# Reshaping a nanobody against a quinol monooxygenase

The target was a quinol monooxygenase from Halobacteria, possibly a single domain of it. The site lay mainly along a helical stretch and the following loop, where acidic and hydrophobic side chains mingled.

Target sequence: MWPELSKIVLHASFPIDPDRRDEALELVDDLVEQSQAEDGMIEYRATTDVQDSNVIRFFEQYEDAEAFESHTETAHFQEFEAALPDLLAGEPEVIRFDIDSATELEL

Starting nanobody: QVQLQESGGGLVQAGGSLRLSCTVSGRIYGNYALGWFRQAAGKGREFVAAMNWEDGSTYHTDSVKGRFTISKDSAKNTMYLQMNSLKPEDTAVYYCAHSLLGFIRISPEPYGNWGQGTQVTVSS

This is the structural model for those sequences.
């Protein structure tokens, strides 16, 4: 019997230099569009924080760790990796969750 | 902006040693990777070694493994490349490079900030 693969969730926040915000939004928009087409991508979204419009937040969900690793090796992710340091105005935060299940609640 | 400055290059006889330094300054946020690349005359930039700044993990290309050692001094925001048993084929301009998130990358594209380079010349 094969081991069960865990789903991967990432939450990230990137405080952006206000003077570079439009440039950052264009970079992130392209990153999101290309990431959503990746194999094993369940969810890839970026938003701005209601309480600070200069903070970009990412919500990501992958089928497994292999899908996450593949994402980090794509050309669009590496372009983001290269450009982001000069766009930051504060400490980023990236948290990975290894989850067993996800359930959409009925409201 | 992230700024990088290399130092420690020079002329050395084959079999000799040099230590390169790369000091990181400017607006530094989060974890990052620092890499050493080199460029021989008429060639592209070749990966040499890199480290994840936060956890200290490293990777060296096969041709330098066992001869070159990457290390850091966190208090000085400085990465080092100790180069031992130098060979004429190690002759190149050596560049320090910075990439966010700490992923060790062997291609130059993910590295957005680069130093000016320091010349290493190994004579036979």
């Amino acid at each position: 019997m094969w081991p069960e693969l865990s789903k991967i969730v990432l939450h990230a926040s990137f405080p952006i230099d206000p003077d570079r915000r439009d440039e950052a939004l264009e970079l992130v928009d392209d990153l999101v569009e290309q990431s959503q087409a990746e194999d094993g991508m369940i969810e890839y979204r970026a938003t701005t924080d209601v309480q600070d419009s200069n903070v970009i937040r990412f919500f990501e969900q992958y089928e497994d760790a292999e899908a996450f690793e593949s994402h980090t090796e794509t050309a669009h992710f590496q372009e983001f990796e290269a450009a982001l340091p000069d766009l930051l105005a504060g400490e980023p935060e990236v948290i990975r969750f290894d989850i067993d299940s996800a359930t959409e609640l009925e409201l | 902006q992230v700024q990088l400055q290399e130092s420690g290059g020079g002329l050395v006889q084959a079999g000799g040693s040099l230590r390169l330094s790369c000091t990181v300054s400017g607006r530094i946020y989060g974890n990052y990777a620092l890499g050493w690349f080199r460029q021989a005359a008429g060639k592209g930039r070749e990966f040499v070694a890199a480290m994840n700044w936060e956890d200290g993990s490293t990777y060296h290309t096969d041709s330098v493994k066992g001869r070159f050692t990457i290390s850091k001094d966190s208090a000085k925001n400085t990465m080092y490349l100790q180069m031992n048993s130098l060979k004429p084929e190690d002759t190149a301009v050596y560049y320090c490079a910075h990439s966010l998130l700490g992923f060790i990358r062997i291609s130059p594209e993910p590295y957005g900030n680069w130093g000016q380079g320091t010349q290493v010349t190994v004579s036979s």

Every structure and binding outcome here was computed, not measured. Numbering runs sequentially along each chain, not by an antibody scheme.

Initially, the nanobody's CDR3 lay against the helical stretch and CDR1 met the loop. Each mutant was made from, and compared with, the best design so far, called the parent.

## 1. Arg105→Leu

The binder's Arg105, in CDR3, formed a salt bridge with target Glu81 and a hydrogen bond to the Thr72 backbone. Relative to the parent, Arg105→Leu made the predicted interaction much weaker. No reliable complex emerged, probably because leucine's side chain could supply neither bond.

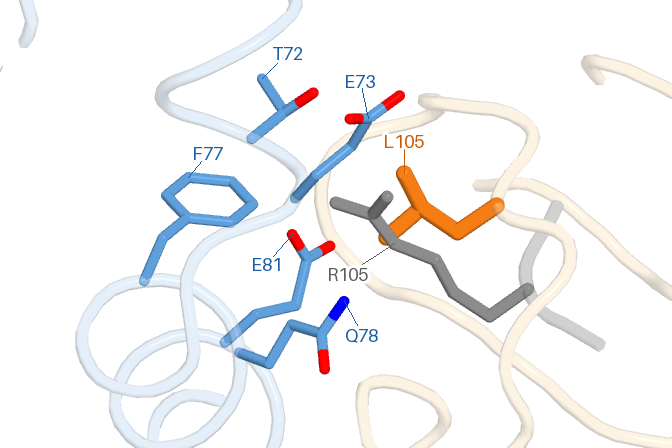
Arg105→Leu near target Thr72 and Glu81, with the old side chain gray, the new one orange and target residues blue. The close-ups each come from a single predicted structure, whose polar contacts are dashed; a bond that most other predictions lack is treated as absent in the text.

## 2. Arg105→Val

Next, the same arginine linking target Thr72 and Glu81 became valine. With this substitution, the nanobody became a far weaker predicted binder. Its placement was uncertain; short, nonpolar valine presumably lacked both reach and charge.

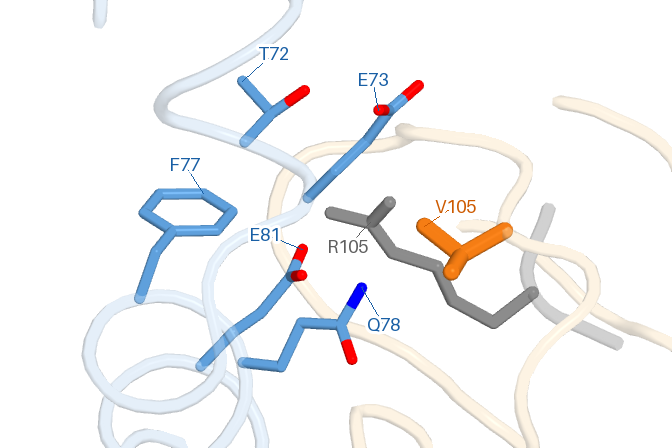
Arg105→Val near target Thr72 and Glu81.

## 3. Tyr29→Gly and Phe103→Gly

CDR1's Tyr29 covered target Leu88 through Glu91 and hydrogen-bonded to the Ala89 backbone, while CDR3's Phe103 rested against Thr72 and Phe77. Replacing both with glycine seemed to hurt predicted binding badly. The model found no convincing arrangement, and either missing ring could have been responsible.

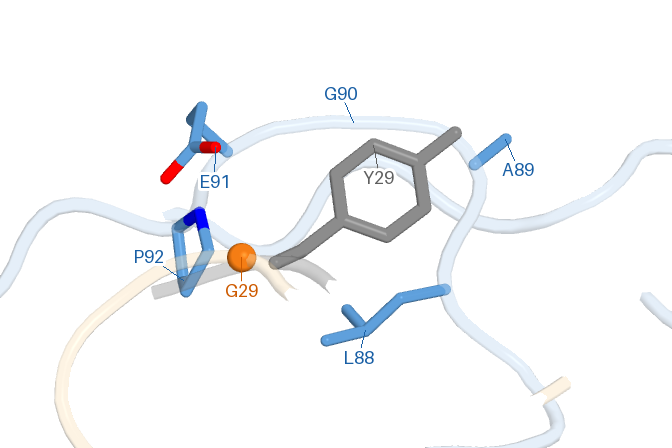
Tyr29→Gly, overlaid on the parent's pose, near target Leu88 through Pro92.

## 4. Leu100→Ile and Glu109→Lys

In CDR3, Leu100 touched target Leu84, Pro85 and Leu88, while Glu109 grazed Gln78 and Ala82. Compared with the parent, these substitutions strengthened the predicted interaction, and both were carried forward.

Ile100 kept the same neighbours, while Lys109 met Gln78 and formed a salt bridge with Glu79. Elsewhere, binder Arg27 lost its bonds to target Asp17 and Leu88. Reversing a negative charge beside an acidic helix plausibly helped, although neither substitution was tested alone.

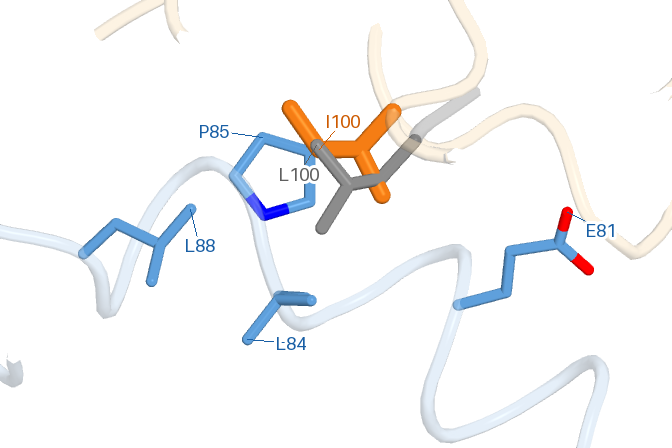
Leu100→Ile near target Leu84, Pro85 and Leu88.

## 5. Gly30→Trp and Pro110→His

The backbone of CDR1's Gly30 hydrogen-bonded to target Glu91, and CDR3's Pro110 sat against Gln78 and Glu81. Once tryptophan and histidine replaced them, expected binding became much weaker. No dependable pose remained; added bulk or altered loop shape at either position might explain that.

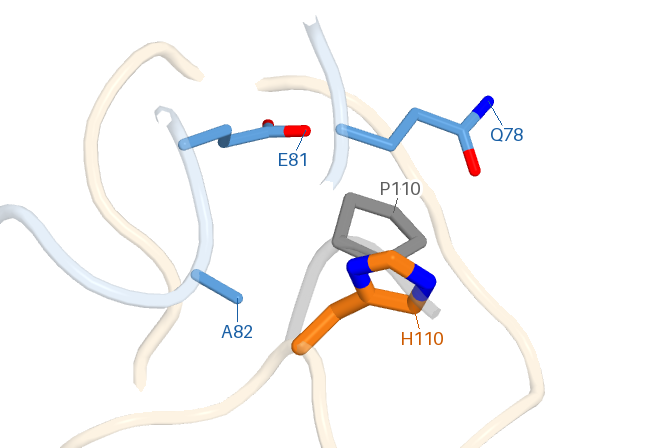
Pro110→His near target Gln78, Glu81 and Ala82.

## 6. Gly112→Phe

Gly112, late in CDR3, only brushed target Ala82. Phenylalanine there appeared very damaging to predicted binding. The nanobody could not be placed confidently, suggesting that the loop needed glycine's smallness or flexibility.

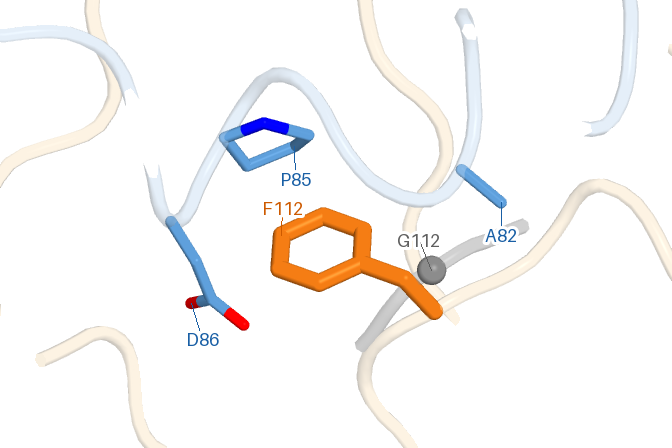
Gly112→Phe near target Ala82, Pro85 and Asp86.

## 7. Arg105→Asn

Binder Arg105 still bridged the target's Thr72 backbone and Glu81. Against the parent, Arg105→Asn weakened the modelled interaction. Asparagine only skimmed Thr72, Glu73 and Gln78, and new hydrophobic contacts elsewhere did not compensate. Though polar, it was apparently too short, and lacked the charge, to replace arginine.

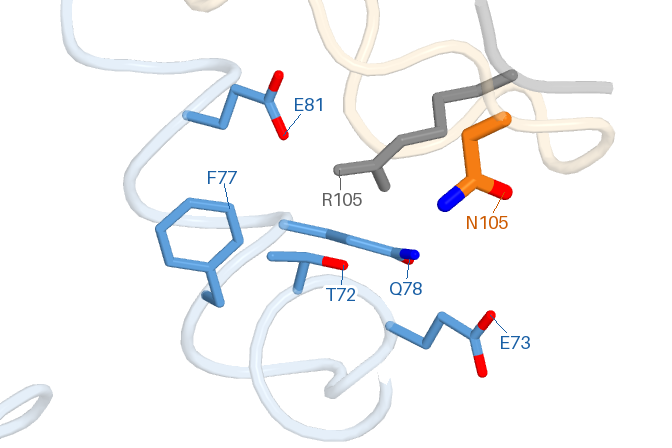
Arg105→Asn near target Thr72, Glu73, Gln78 and Glu81.

## 8. Tyr29→Glu and Arg105→Thr

Binder Tyr29 lay along the target loop, and Arg105 held Thr72 and Glu81. With glutamate and threonine in their places, the nanobody became a much weaker predicted binder. No trustworthy complex appeared. Losing arginine might have sufficed, though a negative charge near target Glu91 could have contributed.

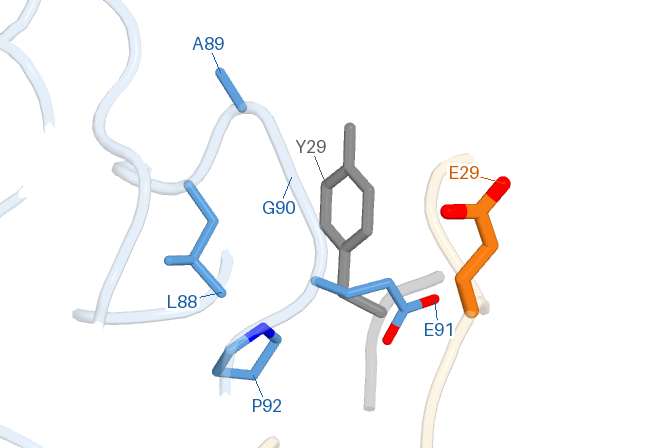
Tyr29→Glu, overlaid on the parent's pose, near target Leu88 through Pro92.

## 9. Tyr111→Arg and Asn113→Val

At CDR3's end, Tyr111 lightly touched target Ala82, and Asn113 grazed Pro85 and Asp86. These substitutions seemed to harm predicted binding severely, leaving the pose unresolved. Such faint original contacts did not explain the result.

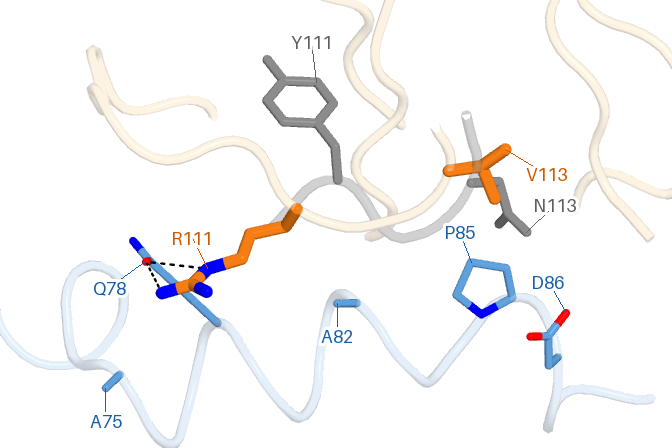
Tyr111→Arg and Asn113→Val near target Ala82, Pro85 and Asp86.

## 10. Ser99→Ala and Asn113→Lys

CDR3's Ser99 hydrogen-bonded to target Glu81, while Asn113 sat loosely beside Pro85 and Asp86. Relative to the parent, the pair made the computed interaction stronger, and this mutant became the parent.

Ala99 gave up the hydrogen bond, but Lys113 lay against Pro85 and formed a salt bridge with Asp86. Binder Leu101 also reached target Leu84. Charge pairing offered a likely reason, though alanine's share remained unknown.

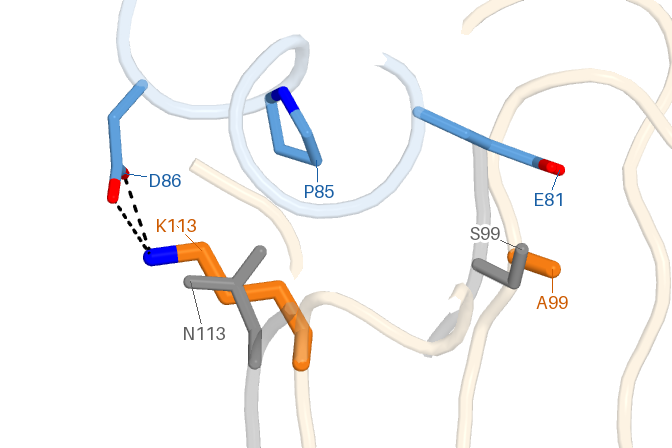
Asn113→Lys and Ser99→Ala near target Glu81, Pro85 and Asp86.

## 11. Tyr29→Arg and Leu101→Pro

Binder Tyr29 touched target Leu88 and Gly90 through Pro92. CDR3's Leu101 met Phe77, Glu81 and Leu84, its backbone hydrogen-bonding to Glu81. Once both substitutions were introduced, predicted binding became far weaker. No credible pose was found. Proline's lack of a backbone NH, the missing tyrosine ring, or both could have mattered.

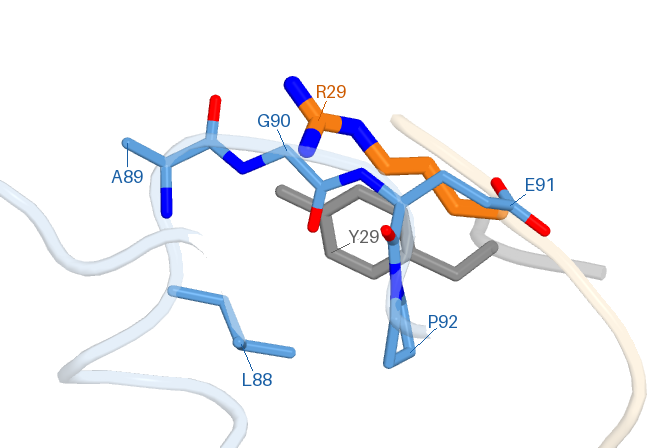
Tyr29→Arg, overlaid on the parent's pose, near target Leu88 through Pro92.

## 12. Leu101→Phe

Here binder Leu101, nestled against target Phe77, Glu81 and Leu84, changed alone. Phenylalanine seemed to help predicted binding and was kept.

The ring retained those neighbours and reached Phe14, on a strand, and Phe80, although the backbone hydrogen bond was no longer seen. It probably filled an aromatic pocket that leucine had only partly occupied.

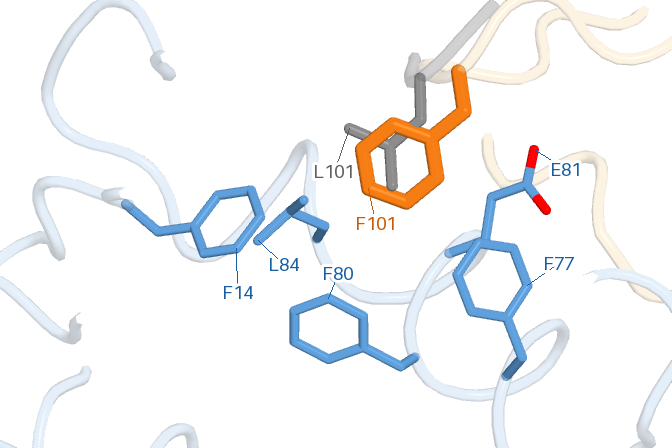
Leu101→Phe among target Phe14, Phe77, Phe80, Glu81 and Leu84.

## 13. Tyr29→Leu and Gly112→Tyr

Binder Tyr29 lined the target loop, now hydrogen-bonding to the Gly90 backbone, while Gly112 grazed Ala82. Compared with the parent, these substitutions greatly weakened the predicted interaction.

The pose shifted. Tyr112 took over Leu88, Pro92 and the Gly90 bond, and Leu29 moved to Glu93. Binder Phe101 lost target Phe80, and Gly30 lost Glu91. The new ring may have displaced CDR1.

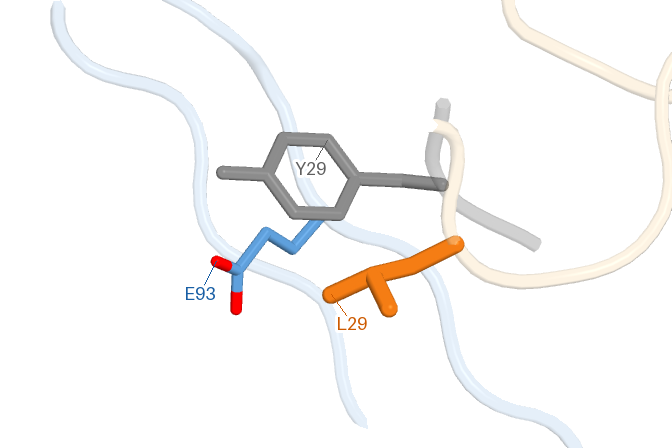
Tyr29→Leu near target Glu93, with the parent overlaid on the new pose.

## 14. Arg105→His and Gly112→Phe

Binder Arg105 tied target Thr72 to Glu81, and Gly112 sat near Ala82. With both replaced, the nanobody became a much weaker binder in the prediction.

His105 hydrogen-bonded to Gln78 and Glu81 but made no salt bridge. Phe112 touched Ala82 and Pro85, while CDR1 lost its hydrogen bonds to Gly90 and Glu91. Both changes plausibly cost more than they added.

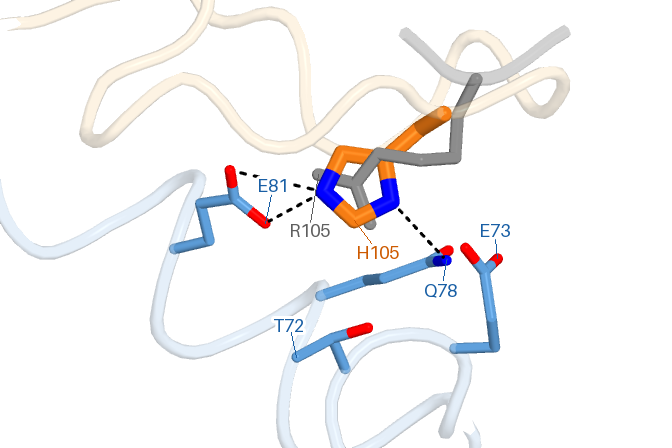
Arg105→His near target Thr72, Gln78 and Glu81.

## 15. Phe101→Gly and Pro110→Leu

Binder Phe101 occupied the target's aromatic pocket, and Pro110 rested against Gln78 and Glu81. Exchanging them for glycine and leucine appeared to hurt predicted binding greatly. The complex could not be modelled reliably. An emptied pocket was a likely cause, though losing proline's rigidity might also have counted.

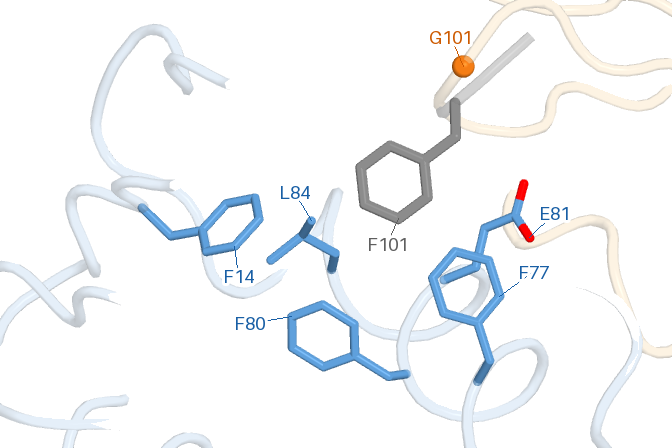
Phe101→Gly, overlaid on the parent's pose, near target Phe14, Phe77, Phe80 and Leu84.

## 16. Arg27→Ala and Gly112→Phe

CDR1's Arg27 by now only brushed target Ala89, as Gly112 did Ala82. Relative to the parent, this pair made the modelled interaction far weaker.

Ala27 grazed Glu91 in a shifted pose. Phe112 met Pro85, Leu88 and Pro92, while binder Tyr29 lost Leu88 and Gly90. Bulk at 112 was the likelier cause, given its earlier result alone.

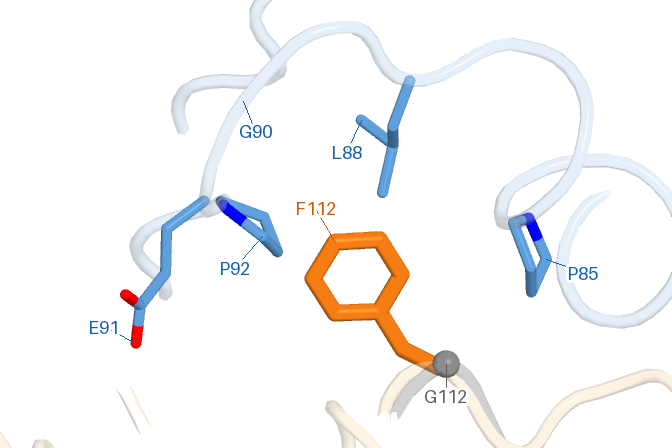
Gly112→Phe near target Pro85, Leu88 and Pro92, with the parent overlaid on the new pose.

## 17. Tyr29→Gly and Ile100→Tyr

Binder Tyr29 covered the target loop, and Ile100 touched Glu81, Leu84 and Pro85. Once glycine and tyrosine were introduced, the nanobody became a weaker predicted binder.

Gly29 scarcely reached Glu91. Tyr100 extended to Leu88 and Pro92, perhaps partly replacing the missing ring, but binder Phe101 lost target Phe80.

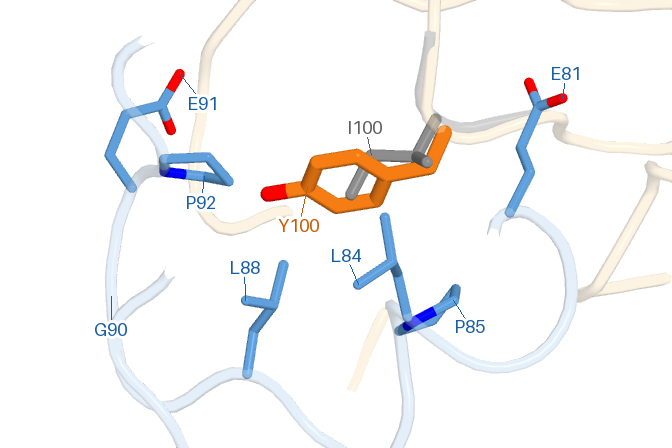
Ile100→Tyr near target Leu84, Pro85, Leu88 and Pro92.

The best design overall was mutant 12, carrying Ser99→Ala, Leu100→Ile, Leu101→Phe, Glu109→Lys and Asn113→Lys. Its interface was confidently modelled, and its predicted binding far exceeded the starting nanobody's.

Final sequence: QVQLQESGGGLVQAGGSLRLSCTVSGRIYGNYALGWFRQAAGKGREFVAAMNWEDGSTYHTDSVKGRFTISKDSAKNTMYLQMNSLKPEDTAVYYCAHAIFGFIRISPKPYGKWGQGTQVTVSS

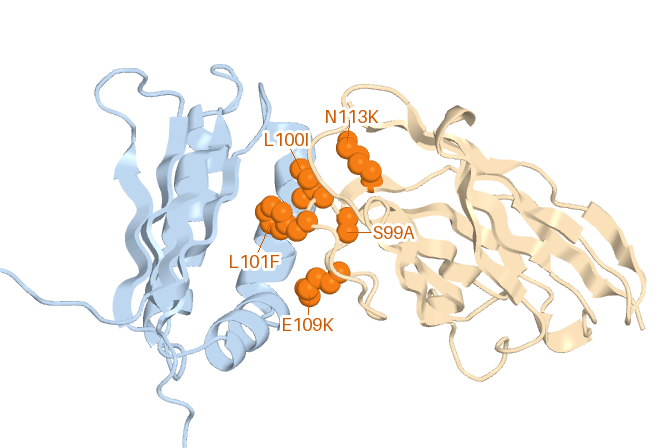
The final complex, with the target pale blue, the binder pale orange and the substituted side chains as orange spheres.

So what did this target want? The predictions favored a hydrophobic centre: an aromatic ring at binder position 101 among target Phe14, Phe77, Phe80 and Leu84, flanked by aliphatic Ile100 and aromatic Phe103. Around it they favored long, positive side chains, with Arg105 reaching Glu81 and the Thr72 backbone, and Lys113 pairing with Asp86. Lys109 suited the same acidic face, though it finally touched Ala75 and Gln78 without its earlier salt bridge.

The favored designs also kept Tyr29 and Gly30 against the target loop and Pro110 against the helix, although these were only ever changed alongside other residues. The clearest things to avoid, by these predictions, were shorter, uncharged residues at 105 and bulky rings at 112, even when they made new contacts.